# Designing a minibinder against an Adlercreutzia response regulator

The site on this target, a response regulator transcription factor from Adlercreutzia, posed a problem of mixed chemistry. Leucines and a methionine lay among arginines, acidic side chains and a short polar loop, so a binder had to cover nonpolar surface while accommodating the charged groups around it.

Target sequence: MAAVAVIAIVTLLVLNKREIDERWGLAFLGKRATEEDERSRLAHRCAEVATRGRLTPREGEVLELLAEGKSLSGVASELIIAEGTAKAHTRHIYEKLGINTRQELLDLLMAES

Starting design, a helical minibinder of 80 residues: SEEDKALEQEIEDFKNNLQTKKNLQRKLRRTEKKVAETGSPALKELAELMRILLRVYRKGLIESRKKIREGKRRRAAAAA

In silico complex, binder last:
Amino acid sequence: MAAVAVIAIVTLLVLNKREIDERWGLAFLGKRATEEDERSRLAHRCAEVATRGRLTPREGEVLELLAEGKSLSGVASELIIAEGTAKAHTRHIYEKLGINTRQELLDLLMAES
Amino acid sequence: SEEDKALEQEIEDFKNNLQTKKNLQRKLRRTEKKVAETGSPALKELAELMRILLRVYRKGLIESRKKIREGKRRRAAAAA
């Protein structure tokens, strides 16, 4: 009785662990690969826009974070700069691209050319 | 105060990003309809980019809302 119960418990733990590992492994690998592909595609599109606007490398980094939906504080935190500096970069990016709003930035990213 | 100004800036960013996300959802639905009607490979690529942007904007809004919640707690604690 005790040995059978121990074997059953260990078997259930192994089966649950194996099923969890398989589910998380497949989901993690698929999600990670998908997320890397998506970031690469967005980064590539941002690089095209940055080249067209003749943005500096730093402005290109800010552009990518703006395209990812980061707030100004999020941009500042990610780049380890003051919020005022992030705001100034954003203003300069918008001037170089001929836009005034984040909505216009996304419209530019989504435009064919 | 400086903290109040930072909180108000974050709220303004949140509102703008929320509206941008809503506009993107509408544009995506229209683009998906055109893909269904035409099968255009270019429109399929555009729709995929819109889905990527929508996903990252949803994440950014979650982060921004946490900052707003934290800022409001700090303001309330300072007023007490």

All structures, and all judgments of whether binding rose, fell or held, were computed rather than measured. Each candidate was made from the best design so far, called the baseline, and compared with it. Mutations were always in the binder.

1. L46→M changed a helix 2 leucine that rested against target M110. Judged against the baseline, the candidate's predicted hold was neither firmer nor looser, and leucine stayed. The methionine only grazed target M110 and E112. Small gains elsewhere may have offset the hydrogen bonds lost by binder E10, D13 and N17.

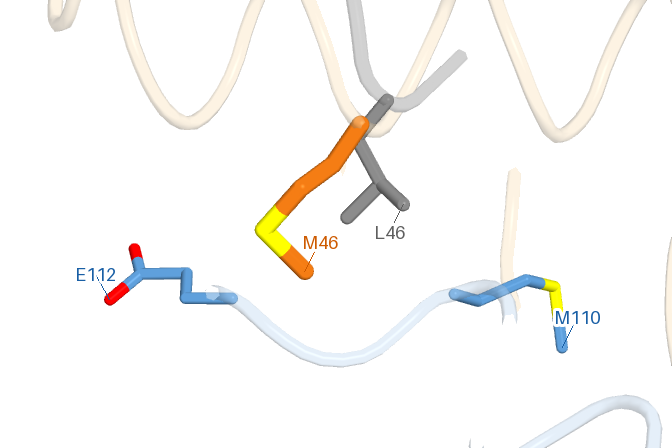
L46→M beside target M110 and E112, with the old side chain gray, the new one orange and target residues blue. These views use one predicted model apiece and draw its polar contacts as dashes; the text goes by what most predictions agree on, which may be fewer bonds.

2. E45→M and R55→T came together on helix 2, where E45 had brushed target R41 and R55 had formed a salt bridge with target E38. Introduced into the baseline, they produced a large loss in predicted binding. The candidate could not be placed reliably on the target. Losing the salt bridge was a plausible cause, though neither mutation was tested alone.

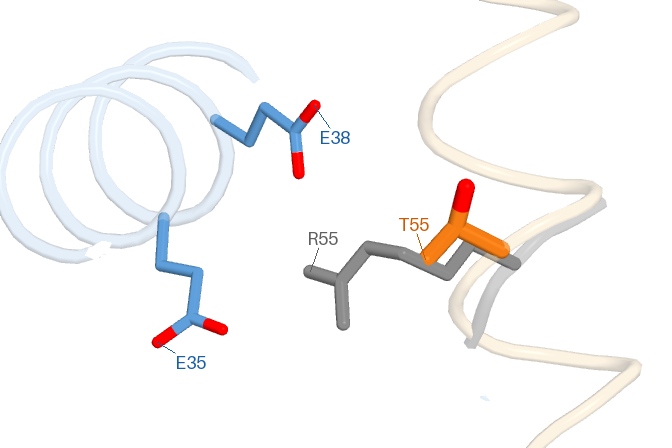
R55→T with target E35 and E38.

3. L49→H and G60→R altered helix 2 residues with only glancing contacts, L49 to target L42, R45, L109 and M110, and G60 to target G69. When introduced into this binder, they severely impaired modelled binding. No credible complex emerged. A polar ring near nonpolar surface, or a long side chain where glycine had left room for the target's loop, could have been responsible.

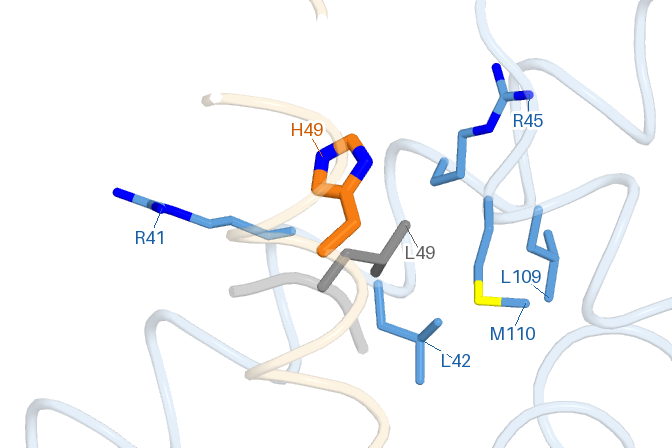
L49→H among target R41, L42, R45, L109 and M110.

4. E10→R and K27→Y lay on helix 1, where E10 had hydrogen-bonded to target S71 and S73, and K27 had paired with target D107. In the calculations, the combination appeared to compromise binding badly. The binder's position became uncertain, so the charge reversal near the serines could not be separated from the added aromatic bulk.

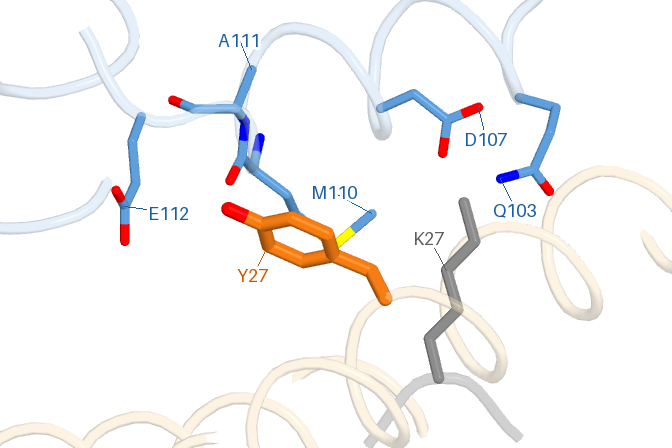
K27→Y, laid onto the earlier design's pose, near target Q103, D107 and M110.

5. E48→Y and K67→H replaced a helix 2 glutamate salt-bridged to target R41 and a lysine that skimmed target S71, S73 and G74. Applied to this binder, they yielded a looser predicted complex. Y48 hydrogen-bonded to target D37 and lay against target E38, while H67 hardly reached target S73. The new contacts probably failed to repay the lost ion pairs, which included binder E63 with target K70.

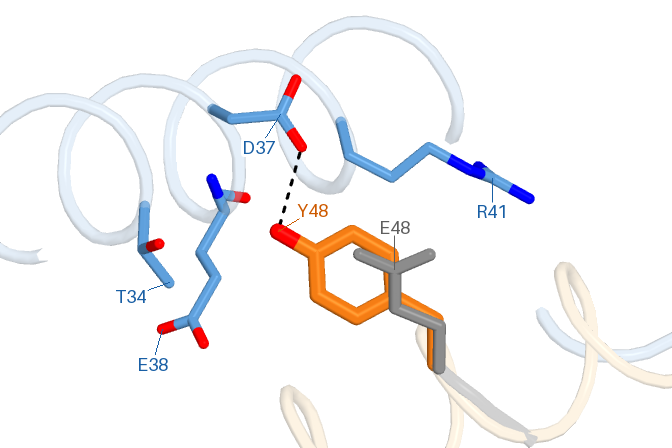
E48→Y with target T34, D37, E38 and R41.

6. K59→R and E63→D preserved both charges on helix 2. K59 had sat near the similarly charged target R39, and E63 had bridged to target K70. Against the baseline, the candidate's computed hold was far looser. Neither new residue kept a consistent contact. Aspartate may have been too short, or arginine harder to accommodate beside another arginine.

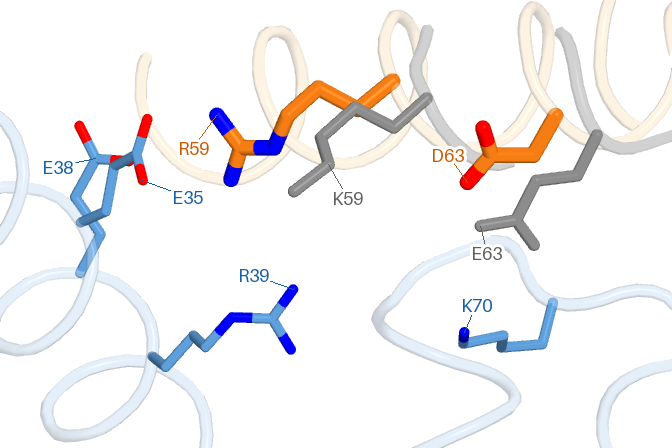
K59→R and E63→D with target E35, E38, R39 and K70.

7. K27→N replaced the helix 1 lysine that paired with target D107. Introduced into the baseline, it produced no net change in predicted binding and was not kept. Asparagine only brushed target M110, and contacts along the target's loop were reshuffled. The salt bridge thus seemed dispensable, as ion pairs exposed to water often are.

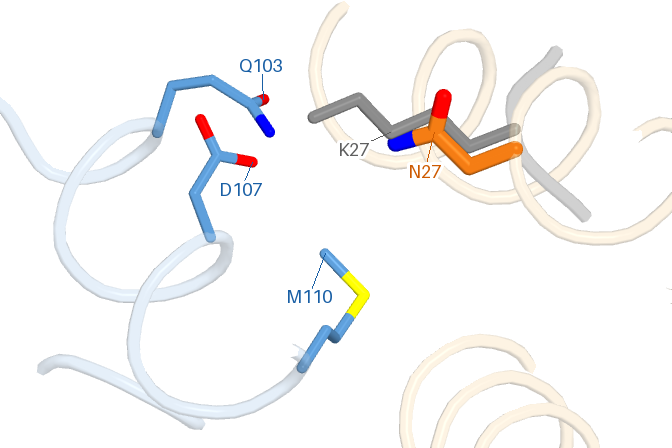
K27→N with target Q103, D107 and M110.

8. V56→L lengthened a helix 2 side chain that leaned on target E68. In this binder it improved predicted binding, and the candidate became the baseline. Leucine kept the contact with target E68, while binder L53 now also reached target L106. The extra carbon probably helped this nonpolar face of the helix fit more closely.

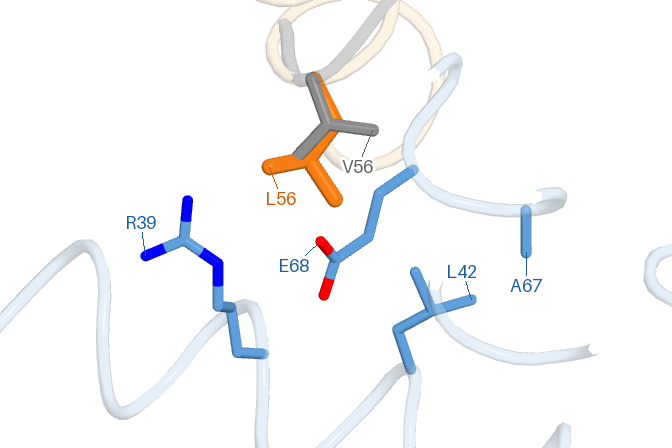
V56→L among target R39, L42, A67 and E68.

9. L46→I moved the branch point of the side chain that met target M110. By computation, it appeared to compromise binding. Isoleucine lay against target E112 instead, and binder T20 lost its contact with target Q103. Branching close to the backbone may have suited this helical position less well than the shapes of leucine and methionine.

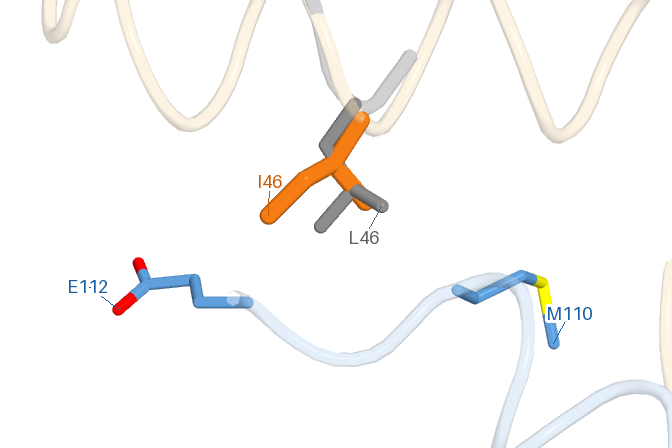
L46→I beside target M110 and E112.

10. R55→E reversed the charge of the residue salt-bridged to target E38. Applied to the baseline, it yielded a binder expected to be far looser. The glutamate found no lasting partner. It had presumably turned attraction into repulsion, and as a lone mutation it pointed directly to the value of the arginine.

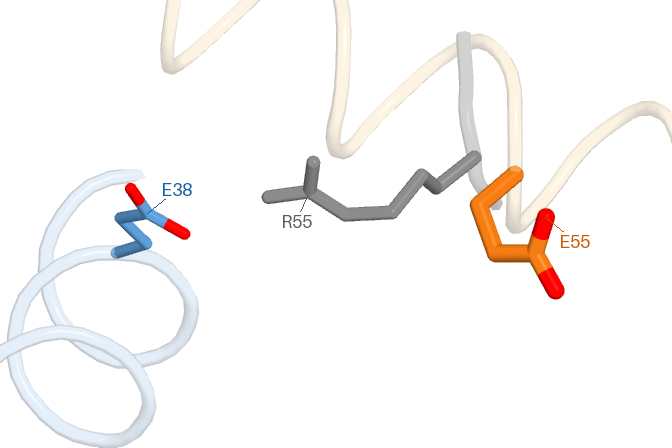
R55→E with target E38.

11. D13→S and R55→L involved both helices. D13 had touched target S71 and hydrogen-bonded to the backbone of target L72, while R55 had paired with target E38. Judged against the baseline, the modelled hold was much looser. No dependable binding arrangement was found. Every candidate lacking R55 had fared badly, which made its loss the likelier cause without clearing D13→S.

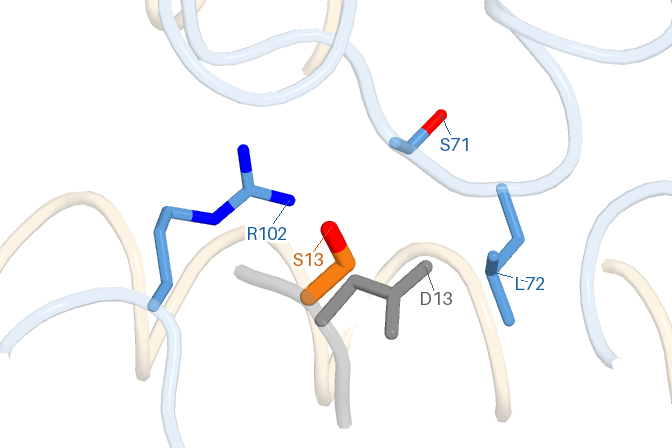
D13→S with target S71, L72 and R102.

12. N17→D changed a helix 1 amide that lay against target R102 and hydrogen-bonded both to it and to the backbone of target G69. Introduced into the baseline, it produced a large loss in computed binding. The complex was left poorly defined. Although aspartate could in principle pair with the arginine, it lacked the amide's hydrogen-bond donor, which the target backbone probably required.

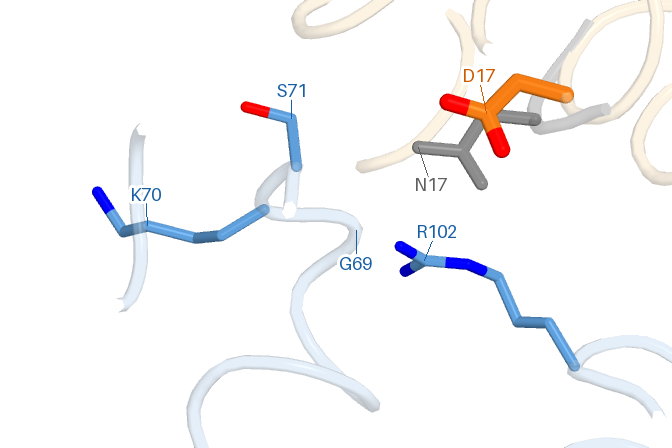
N17→D with target G69, K70, S71 and R102.

13. I52→H put a polar ring on helix 2 where isoleucine had rested on target E38 and R41. In this binder it had no appreciable effect on predicted binding, and isoleucine stayed. Histidine hydrogen-bonded to target E38 and lay against both it and target L42, apparently a fair exchange for the old contacts.

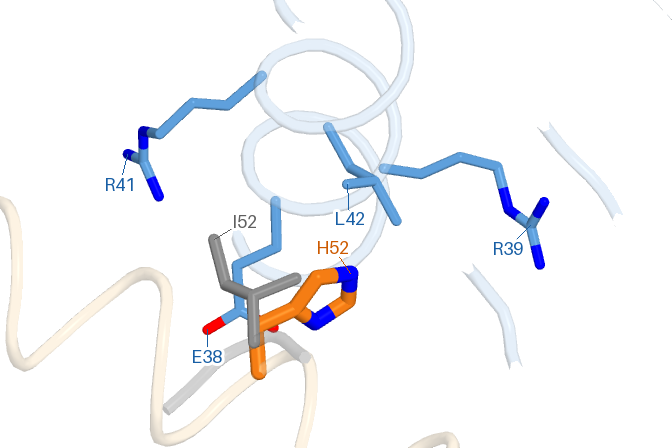
I52→H among target E38, R39, R41 and L42.

14. L53→F enlarged the helix 2 residue seated on target L42, L106 and M110. In the calculations, it appeared to compromise binding severely. With no trustworthy placement of the binder, there were no contacts to explain the result. The side chain remained nonpolar, so the ring may have fitted poorly among the neighbours it had in this baseline.

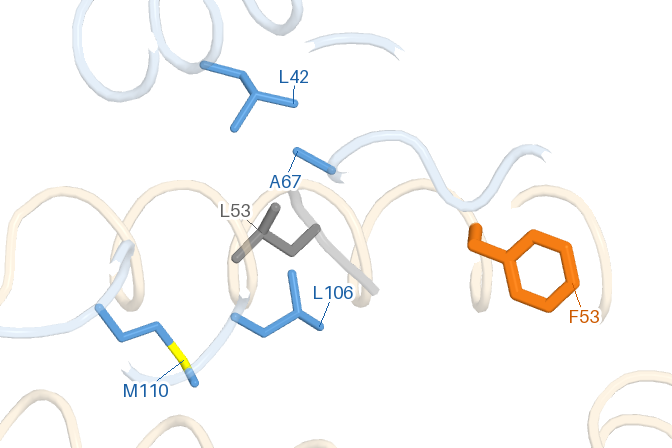
L53→F, laid onto the earlier design's pose, with target L42, A67, L106 and M110.

15. L53→R brought a charge to the same leucine's place against target L42, L106 and M110. Applied to this binder, it yielded a far looser predicted interaction. The binding geometry was again unresolved. Stripping water from a guanidinium group to set it against leucines and methionine was probably too costly.

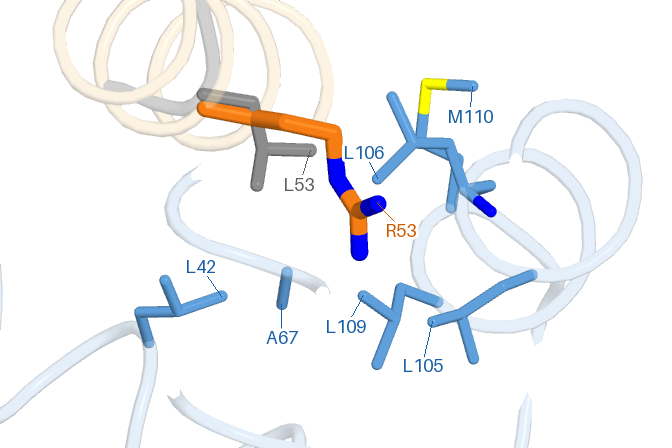
L53→R, laid onto the earlier design's pose, near target L42, L106, L109 and M110.

16. Y57→M replaced a helix 2 tyrosine that lay across target E68, G69, R102 and L106 and hydrogen-bonded to target R102 and the backbone of target L66. Compared with the baseline, the candidate's predicted hold was far looser. Methionine kept only the contact with target L106, which binder L53 no longer reached. A flexible chain seemingly could not cover the surface that the flat ring had.

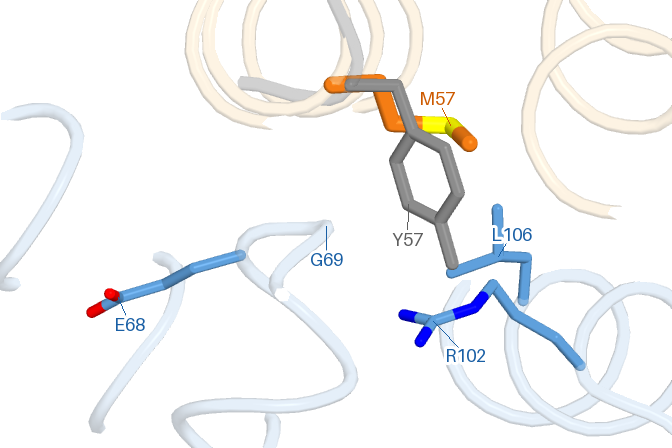
Y57→M, with the old binder laid onto the new pose, near target E68, G69, R102 and L106.

17. Y57→F removed only the hydroxyl from that tyrosine, the hydrogen-bond partner of target L66 and R102. Introduced into the baseline, it produced a gain in predicted binding and was carried forward with V56→L. The hydrogen bonds vanished, but the ring still covered target E68, G69, R102 and L106. The ring therefore seemed to do the work, and the hydroxyl's bonds may not have repaid the cost of taking it out of water.

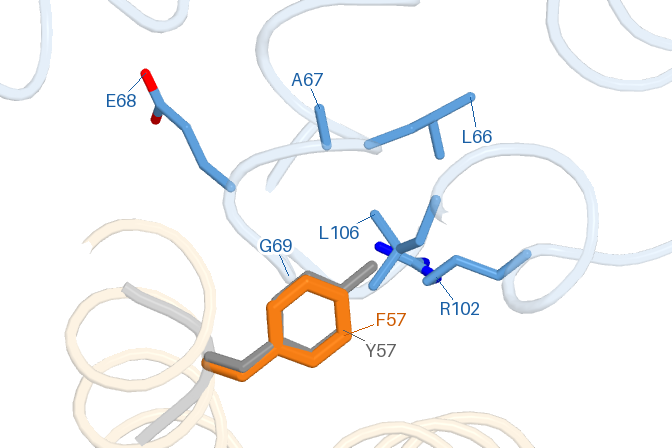
Y57→F with target L66, A67, E68, G69, R102 and L106.

18. M50→Q and L53→F changed adjacent turns of helix 2, where M50 touched target M110 and L53 now touched target L42 and M110. When introduced together, they improved modelled binding, and both entered the baseline. Q50 stayed against target M110, F53 spread across target L42, R45, L109 and M110, and binder L56 shifted from target E68 to target E38 and L42. The contrast with candidate 14 suggested that the ring's fit depended on its neighbours. Q50, the previously acquired F57, or both might have made room for it.

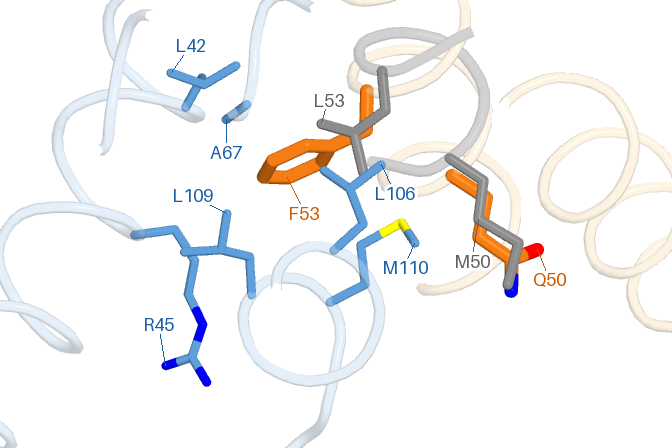
L53→F and M50→Q with target L42, R45, L106, L109 and M110.

19. F53→Y added a hydroxyl to the ring lying on target L42, R45, L109 and M110. By computation, it appeared to compromise binding greatly, and phenylalanine stayed. Tyrosine traded target R45 for target L106. Binder L56 came away from target E38 and L42, and binder I52 from target R41, although binder Q9 gained contacts with target L72 and K87. A hydroxyl in this largely nonpolar patch probably unsettled the seating of helix 2.

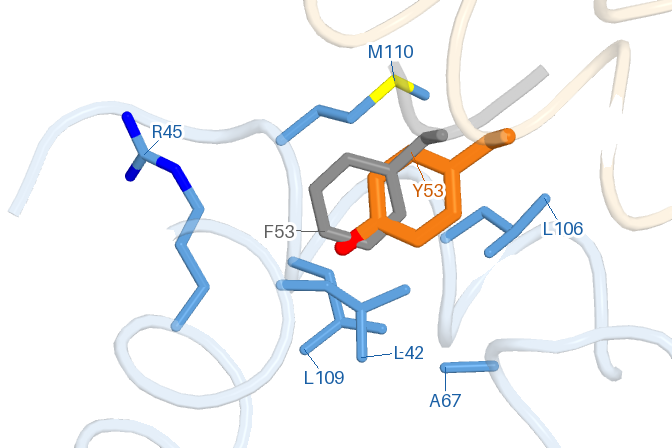
F53→Y with target L42, R45, L106, L109 and M110.

The best design overall was candidate 18, which carried M50→Q, L53→F, V56→L and Y57→F. It was predicted to bind far better than the starting design, and its interface was modelled with confidence.

Final sequence: SEEDKALEQEIEDFKNNLQTKKNLQRKLRRTEKKVAETGSPALKELAELQRIFLRLFRKGLIESRKKIREGKRRRAAAAA

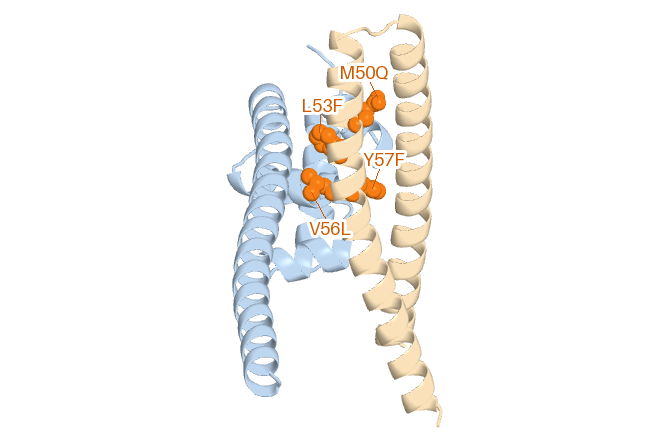
The final complex, with the target pale blue, the binder pale orange and side chains that differ from the start as orange spheres.

The predictions favored a nonpolar core on binder helix 2. Phenylalanine at 57 covered target G69, R102 and L106, leucine at 56 met target E38, R39 and L42, and phenylalanine at 53 lay on target L42, R45, L109 and M110. That last ring was favored only in the company of Q50 and F57, so these positions were best considered together.

Around the core, the predictions favored arginine at 55 for target E38 and a neutral amide at 17 beside target R102. They also supported keeping binder E10 and D13 near target S71, K59 and E63 for target E35 and K70, and L49 and G60, although that evidence came only from paired mutations. There was some latitude for asparagine at 27, methionine at 46 and histidine at 52. The changes to avoid, on these predictions, were an acid at 17 or 55, arginine or tyrosine at 53, isoleucine at 46 and loss of the aromatic ring at 57.